Notebook: a two-helix contact surface on a cyclase family protein

The target is a cyclase family protein from Bacillota, and the binder is a minibinder of 74 residues.

Target sequence: MIYDLTWPLHDQMAVYPGDPACQIGRIHTHEKDGVQLTHIALGCHTGTHLDVPRHFVASGQAIESIPLDRFIGPASVIAVPWQPDQPLDLEKADWSGYQHGDFVLLSTDWEHRGDTSAFFQDIPSFAAGTSELLIKKGVRLFGLDLPTVREVVRPGFDKRHMHRTILGNGMIIVESLANLSKLVGKRVWFSAAPLLIPGSDGSPVRAYAQELH
Starting binder sequence: NAYDELNAIFAEAYKELKKIPQATEADFAELEKAYDAFDDYLDEHISDPDFDFEKFKKKVEAFADSFLDEIRSR

The two are predicted to dock like this:
């Protein structure tokens, strides 16, 4: 009854272009040392991860300033299936089960690309005005199966408008969620608690959900 | 900053493209694709010690001018 919404981390896994490499290695092994010890080095926006306001807003809250109940709580799972050459239009999604103050988890079917390099190629854009729609609905955490968020760039050609706008509103973003297609149309108890990294703009997470009955 | 300058050049190119009667939806898509490519270039290189913003800006301006001129000449 607990759904794991997390992609595994792999040594040298595909990352968003320009982001730090993911390095996972064994410092000690049972064969050589009689104990296993793993070392990791990765960016805070690697794999299934969250963004907090500091990511795009210099004066925004960092991880340690955000209460834990901003990462754990009730969520509504909605769908807008990805289609080639069409913006994702949240106006057309079924919001009938959404309760004001819920987190929103968006399934686009992008999860079918998995944890491969294709996951980062030709990422769909949201229709213009999506940021304002999320804010108007009172969304506090926006989770999705895409590795990033962006609106169509016209007319201002600002690829970062969506991040800046929703993080600037104080919203949390959880990117690269897995297995959301299994929960579409349901209300769930969602968790994506970050590592407590003072000053950080984000964190990898172990994301999971339980159905609310 | 460099992203603001890139954005401004493409926003202006977009305004000019809209004025060209023979411009097609494929031309608008090509402009957006070029924006993404230049933006990706910034993501990859802006922290390089030898990154030359003025040289980059001139390349972007030259692209925009050439792109619009080609479409105008149809």
């Amino acid at each position: 009854m607990i759904y794991d919404l997390t992609w595994p981390l792999h040594d040298q896994m595909a990352v968003y272009p320009g982001d730090p490499a993911c390095q996972i290695g064994r410092i000690h092994t049972h064969e050589k040392d009689g104990v296993q010890l793993t070392h990791i080095a990765l960016g805070c926006h690697t794999g299934t991860h969250l963004d907090v306001p500091r990511h795009f807003v210099a004066s925004g809250q960092a991880i340690e300033s955000i209460p834990l109940d901003r990462f754990i709580g009730p969520a509504s799972v909605i769908a807008v299936p990805w289609q080639p050459d069409q913006p994702l239009d949240l106006e057309k999604a079924d919001w009938s089960g959404y309760q004001h103050g819920d987190f929103v988890l968006l399934s686009t079917d992008w999860e079918h690309r998995g944890d491969t390099s294709a996951f980062f190629q030709d990422i769909p854009s949201f229709a213009a005005g999506t940021s304002e729609l999320l804010i108007k609905k009172g969304v506090r955490l926006f989770g999705l199966d895409l590795p990033t968020v962006r609106e169509v760039v016209r007319p201002g050609f600002d690829k970062r408008h969506m991040h800046r706008t929703i993080l600037g509103n104080g919203m949390i973003i959880v990117e690269s969620l897995a297995n959301l297609s299994k929960l579409v149309g349901k209300r769930v108890w969602f968790s994506a608690a970050p590592l407590l990294i003072p000053g950080s703009d984000g964190s990898p997470v172990r994301a999971y959900a339980q159905e609310l009955h | 900053n460099a992203y603001d300058e890139l954005n401004a050049i493409f926003a202006e190119a977009y305004k000019e493209l809209k004025k060209i009667p023979q411009a097609t939806e494929a031309d608008f898509a090509e402009l957006e694709k070029a924006y993404d490519a230049f933006d990706d270039y910034l993501d990859e290189h802006i922290s390089d010690p030898d990154f030359d913003f003025e040289k980059f800006k001139k390349k972007v301006e030259a692209f925009a001018d050439s792109f619009l001129d080609e479409i105008r000449s149809r």

Nothing here has been tested at the bench; the structures and all effects on binding are a model's predictions.

Round 1 makes one substitution in the starting design, tryptophan in place of Glu32. This residue sits on the binder's second helix, where the glutamate lies against Val153 and Phe157 of the target. What happens to predicted binding with tryptophan at 32 is that it goes down, by a wide margin. The starting design stays the best design so far. The new ring touches target Val152 and Phe157, and binder Asp40 gains a salt bridge to target Arg150, while binder Tyr14 loses its contact with target Arg154. These modest shifts do not explain so large a drop.

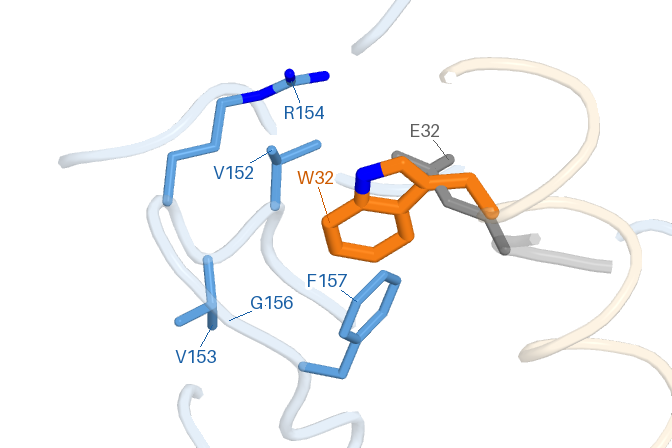
Close-up of tryptophan in place of Glu32, with the old side chain gray, the new one orange and target residues Val152, Val153, Arg154, Gly156 and Phe157 blue. Each close-up shows one of several predicted models, with close polar atoms joined by dashes; the text counts only contacts that most of the models share.

Round 2 puts histidine in place of Ser47, in a loop of the binder. The serine has no steady contact with the target. Summary for histidine at 47: a predicted setback, plain but not extreme. The best design so far is unchanged. The histidine finds no steady contact either, so the interface offers no reason for the loss.

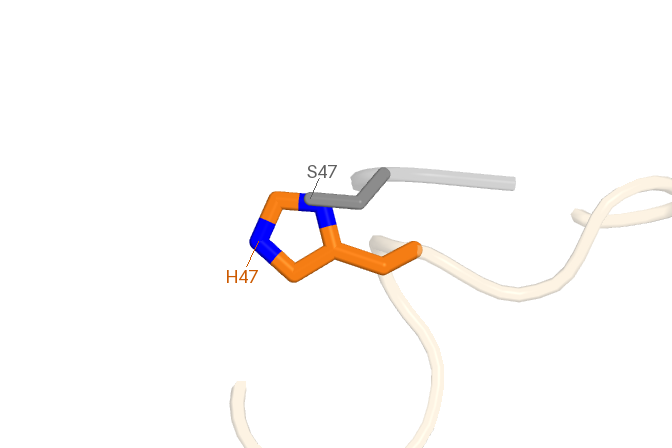
Close-up of histidine in place of Ser47, with no target residue near enough to be drawn.

Round 3 pairs two substitutions on the first helix: asparagine in place of Tyr3 and glutamate in place of Asn7. Tyr3 rests on target Arg160. Asn7 touches target Phe157 and hydrogen-bonds to its backbone. The model suggests that the pair leaves affinity for the target much lower than before, and the starting design is kept. The model does not settle on a reliable placement for this variant, so there are no new contacts to read. One possible factor is the loss of the large tyrosine ring beside Arg160, but the pair cannot be separated.

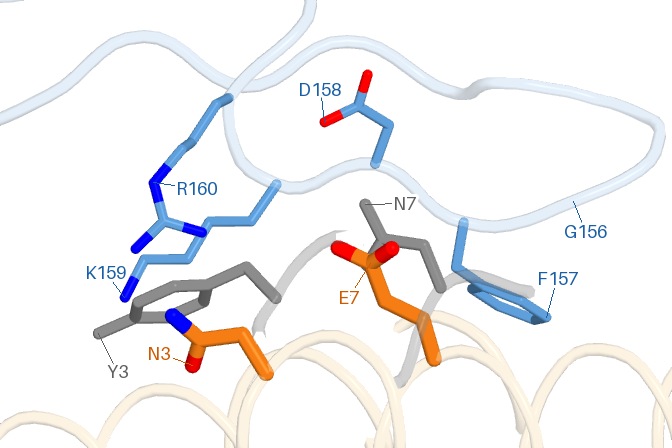
Close-up of asparagine in place of Tyr3 and glutamate in place of Asn7, near target residues Gly156, Phe157, Asp158, Lys159 and Arg160.

Round 4 changes two acids on the second helix: valine in place of Asp36 and glutamate in place of Asp43. Asp36 forms a salt bridge with target Arg150, and Asp43 forms one with target Arg160. The double variant's predicted binding to the target outperforms the running best, and it becomes the best design so far. Val36 makes only slight contact with Arg150. Glu43 pairs with both Lys159 and Arg160 and also hydrogen-bonds to target Tyr16. Glutamate is one carbon longer than aspartate, which probably helps it reach more partners, though the share owed to each substitution is unknown.

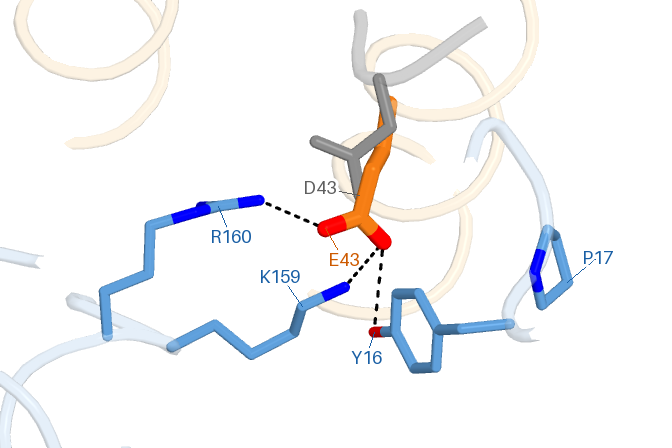
Close-up of glutamate in place of Asp43, with target residues Tyr16, Pro17, Lys159 and Arg160.

Round 5 returns to position 32, with valine in place of Glu32. In the new background the glutamate touches target Val153, Arg154 and Phe157, and forms a salt bridge with Arg154. Comment attached to valine at 32: seems not to matter for predicted binding. The design from round 4 is carried forward. Valine keeps Val153 and Phe157 but gives up Arg154, and binder Tyr14, Glu25 and Phe28 lose their contacts with that arginine too. Greasy contact may make up for the lost charge pairing, since valine is nonpolar like its target neighbors.

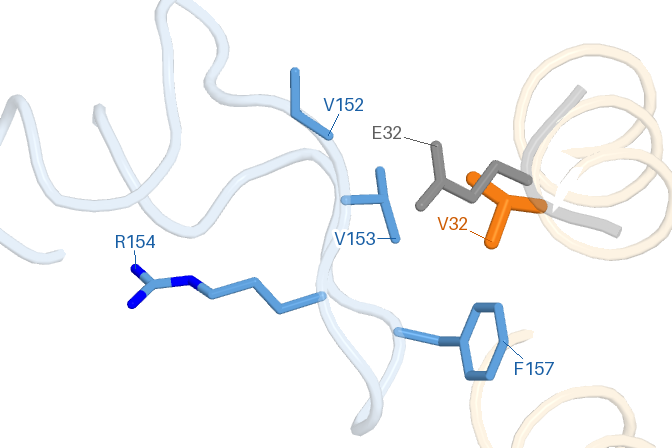
Close-up of valine in place of Glu32, with target residues Val152, Val153, Arg154 and Phe157.

Round 6 tries tryptophan in place of Glu32 again, now on the round 4 design. The glutamate's contacts are those just described, including the salt bridge to target Arg154. If this substitution is made here, binding to the target is likely to be better, according to the model, and the variant becomes the best design so far. Trp32 spreads over target Ser125, Glu151, Val152, Val153 and Phe157, with a hydrogen bond to Ser125. Binder Tyr35 loses a hydrogen bond to the backbone of Phe157. The broad ring probably gains from covering more nonpolar surface than it does in round 1. The backgrounds differ at 36 and 43, but which of those matters is not shown.

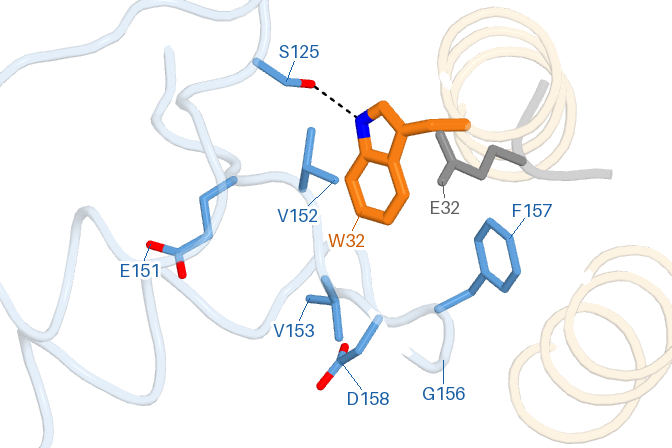
Close-up of tryptophan in place of Glu32 in the later background, with target residues Ser125, Glu151, Val152, Val153, Gly156, Phe157 and Asp158.

Round 7 combines leucine in place of Phe28 with lysine in place of Tyr35, both on the second helix. Phe28 lies against target Arg154. Tyr35 touches target Phe157, Asp158 and Lys159, and hydrogen-bonds to the backbone of the last two. What happens to predicted binding with this pair is that it goes down sharply, so the round 6 design stays in place. The model gives no trustworthy placement. A positive lysine close to target Lys159 is a plausible problem, but the loss of the Phe28 ring may count as well.

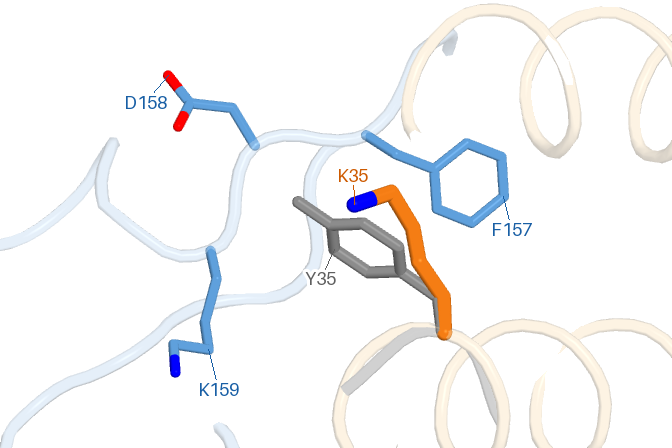
Close-up of lysine in place of Tyr35, laid onto the earlier design's pose, with target residues Phe157, Asp158 and Lys159.

Round 8 places arginine in place of Lys33 and tryptophan in place of Glu43. Lys33 forms a salt bridge with target Asp85; Glu43 bonds to Tyr16 and pairs with Lys159 and Arg160. Summary for the two together: a predicted setback, and the best design so far is unchanged. Arg33 keeps the link to Asp85. Trp43 still touches Tyr16 and gains a hydrogen bond to target Asp19, but its contacts with Lys159 and Arg160 are gone. An uncharged ring cannot replace a salt bridge, which may account for the loss.

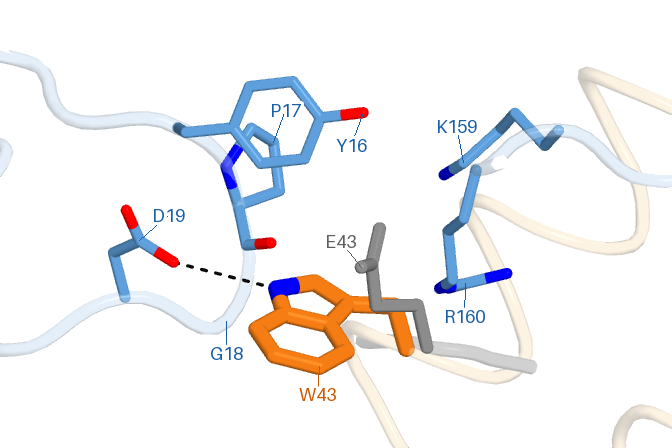
Close-up of tryptophan in place of Glu43, with target residues Tyr16, Pro17, Gly18, Asp19, Lys159 and Arg160.

Round 9 works on the first helix, with glutamate in place of Asn7 and glutamine in place of Tyr14. Asn7 hydrogen-bonds to the backbone of target Phe157, and Tyr14 touches Arg154, Pro155 and Phe157. The model suggests that the pair leaves affinity for the target higher than before, and this variant becomes the best design so far. Gln14 hydrogen-bonds to the backbone of target Gly156 and still touches Phe157. Glu7 also touches Phe157, though it sits near the like charge of target Asp158. The new polar bond from Gln14 may help; Glu7's own effect is not isolated.

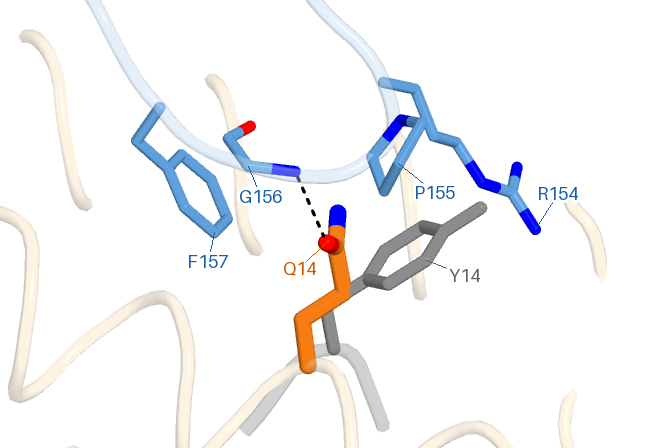
Close-up of glutamine in place of Tyr14, with target residues Arg154, Pro155, Gly156 and Phe157.

Round 10 tests position 35 alone, with threonine in place of Tyr35. The tyrosine touches target Phe157, Asp158 and Lys159, and hydrogen-bonds to the backbone of Lys159. The threonine variant's predicted binding to the target underperforms the running best by a wide margin, and the round 9 design is retained. Thr35 reaches only Phe157, while binder Phe10, Gln14 and Leu31 lose their contact with that same residue. Threonine is probably too small to fill the tyrosine's place.

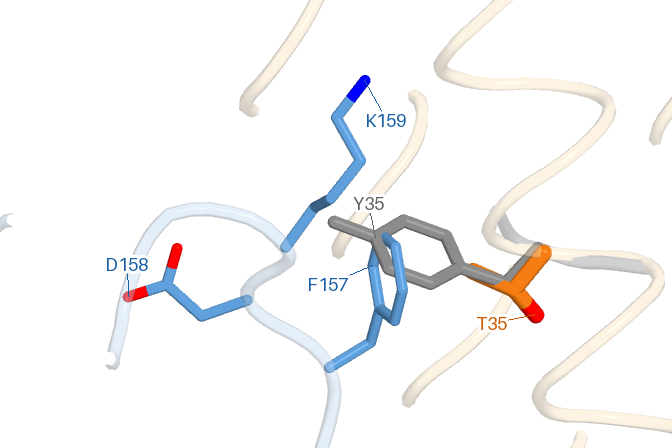
Close-up of threonine in place of Tyr35, with target residues Phe157, Asp158 and Lys159.

Round 11 sets aspartate in place of Tyr3 and histidine in place of Trp32. Tyr3 rests on target Arg160; Trp32 covers Glu151, Val152, Val153 and Phe157 and bonds to Ser125. Comment attached to this pair: seems to hurt predicted binding badly. The round 9 design is kept. Asp3 gains salt bridges to Lys159 and Arg160, yet His32 holds only Ser125 and Val152, and binder Tyr35 loses its backbone bond to Lys159. The smaller, more polar histidine likely covers the nonpolar patch less well, and the added charge pairing does not rescue the design.

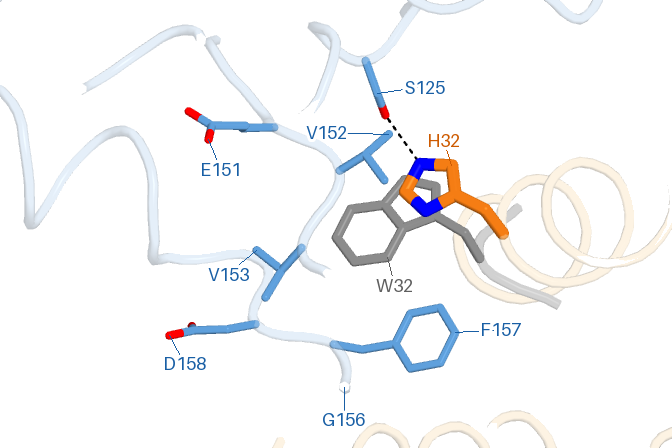
Close-up of histidine in place of Trp32, with target residues Ser125, Glu151, Val152, Val153, Gly156, Phe157 and Asp158.

Round 12 joins lysine in place of Phe28 to threonine in place of Tyr35. Phe28 lies against target Arg154, and Tyr35 has the contacts listed in round 10. If both substitutions are made, binding to the target is likely to be much poorer, the model predicts, and nothing is carried forward. No dependable placement emerges. Lysine would bring a positive charge toward Arg154, a likely handicap, but threonine at 35 is already costly by itself.

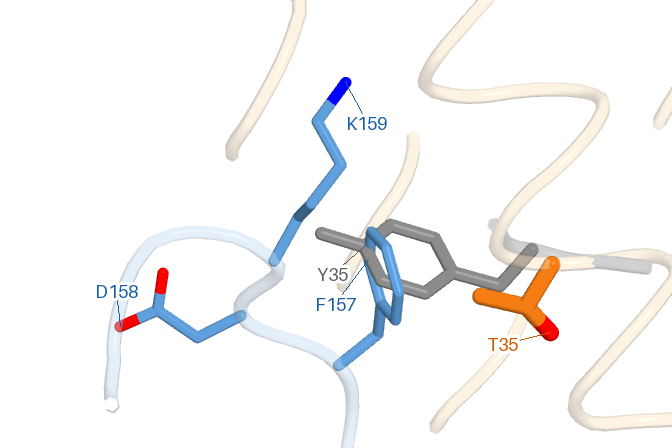
Close-up of threonine in place of Tyr35 from the paired variant, with target residues Phe157, Asp158 and Lys159.

Round 13 puts leucine in place of Phe10 and isoleucine in place of Ala11. Phe10 lies against target Phe157, which Ala11 only grazes. What happens to predicted binding with this pair is that it goes down, again by a lot, and the best design so far stands. The binder shifts on the target, and neither new residue keeps a steady contact. Glu7 and Gln14 also lose Phe157. Losing one aromatic ring and adding bulk next to it may both contribute.

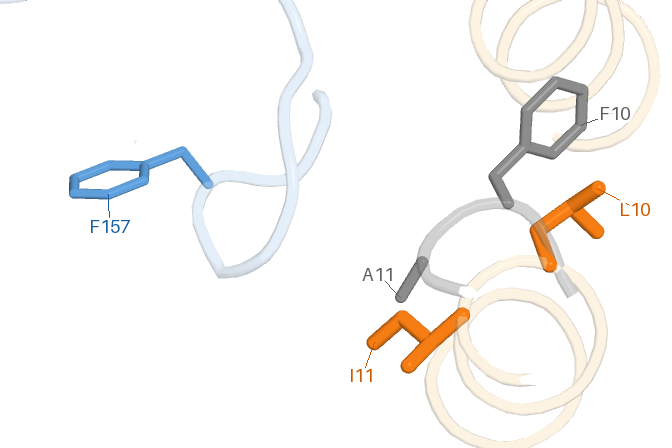
Close-up of leucine in place of Phe10 and isoleucine in place of Ala11, with target residue Phe157.

Round 14 takes leucine in place of Glu7 and isoleucine in place of Glu25. Glu7 touches target Phe157 near Asp158, and Glu25 forms a salt bridge with target Arg154. Summary for the pair: a large predicted setback, with the round 9 design still the best so far. The model finds no reliable placement. Removing the negative charge that faces Arg154 is a reasonable suspect, though the substitution at 7 cannot be ruled out.

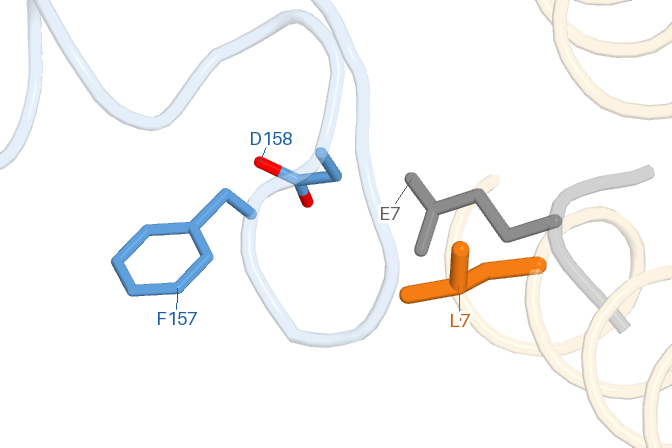
Close-up of leucine in place of Glu7, with target residues Phe157 and Asp158.

Round 15 isolates leucine in place of Phe28, whose ring lies against target Arg154. The model suggests that this substitution leaves affinity for the target far lower than before, and it is not carried forward. Leu28 has no steady contact with the target. Glu7 and Phe10 lose Phe157, and Gln14 loses its bond to Gly156. Leucine lacks the flat aromatic face that can sit well against an arginine, which may be why it falls short.

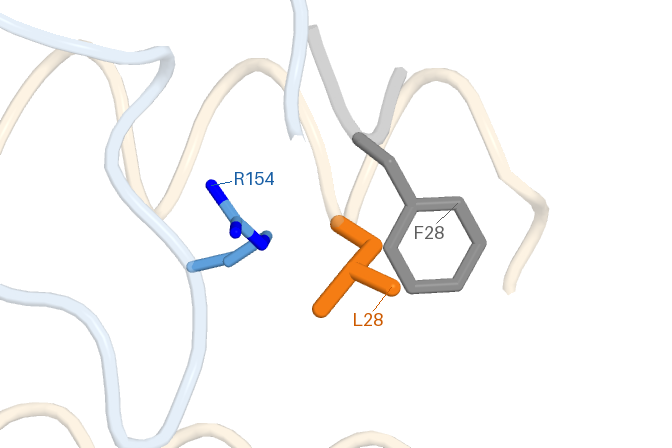
Close-up of leucine in place of Phe28, with target residue Arg154.

The round 9 design is therefore the overall best, predicted to bind far better than the starting design. It carries valine at 36, glutamate at 43, tryptophan at 32, glutamate at 7 and glutamine at 14.

Final binder sequence: NAYDELEAIFAEAQKELKKIPQATEADFAELWKAYVAFDDYLEEHISDPDFDFEKFKKKVEAFADSFLDEIRSR

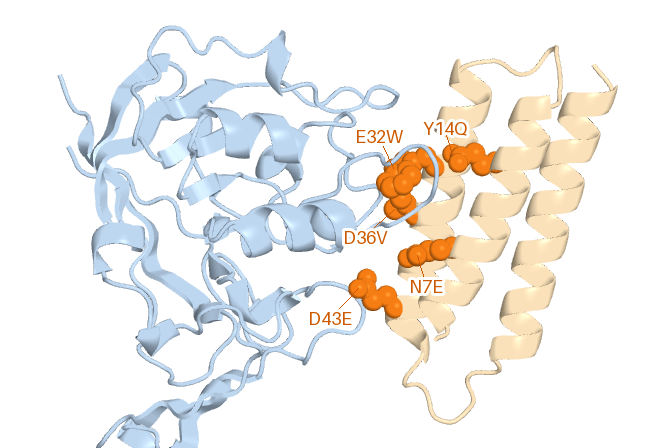
The whole final complex, with the target pale blue, the binder pale orange and the side chains that differ from the start shown as orange spheres.

Taken together, the predictions favor a binder that surrounds target Phe157 with aromatic and nonpolar side chains and meets the nearby basic residues with acids. Tyrosine at 35 has the clearest support: threonine alone is very costly, and both pairs that replace this tyrosine fail. Phenylalanine at 28, against Arg154, is also backed by a single substitution. Phe10 and Tyr3 look worth keeping, but they are tested only in pairs.

Position 32 suits a broad ring that covers Val152, Val153 and Phe157, but only in the right setting, since the same tryptophan hurts the starting design. At 43, a glutamate that reaches Tyr16, Lys159 and Arg160 looks favorable, and Asp39 and Asp40 add further acid pairing. Glu25 may serve Arg154 in the same way. Glutamine at 14 and glutamate at 7 are favored together, not proven separately.

What to avoid, on these predictions, is shrinking the aromatic residues at 28 and 35, and probably placing positive charge beside Arg154 or Lys159. Extra salt bridges do not guarantee a gain, as aspartate at 3 shows in its pair. Even a position without contacts, such as 47, is not automatically free to change.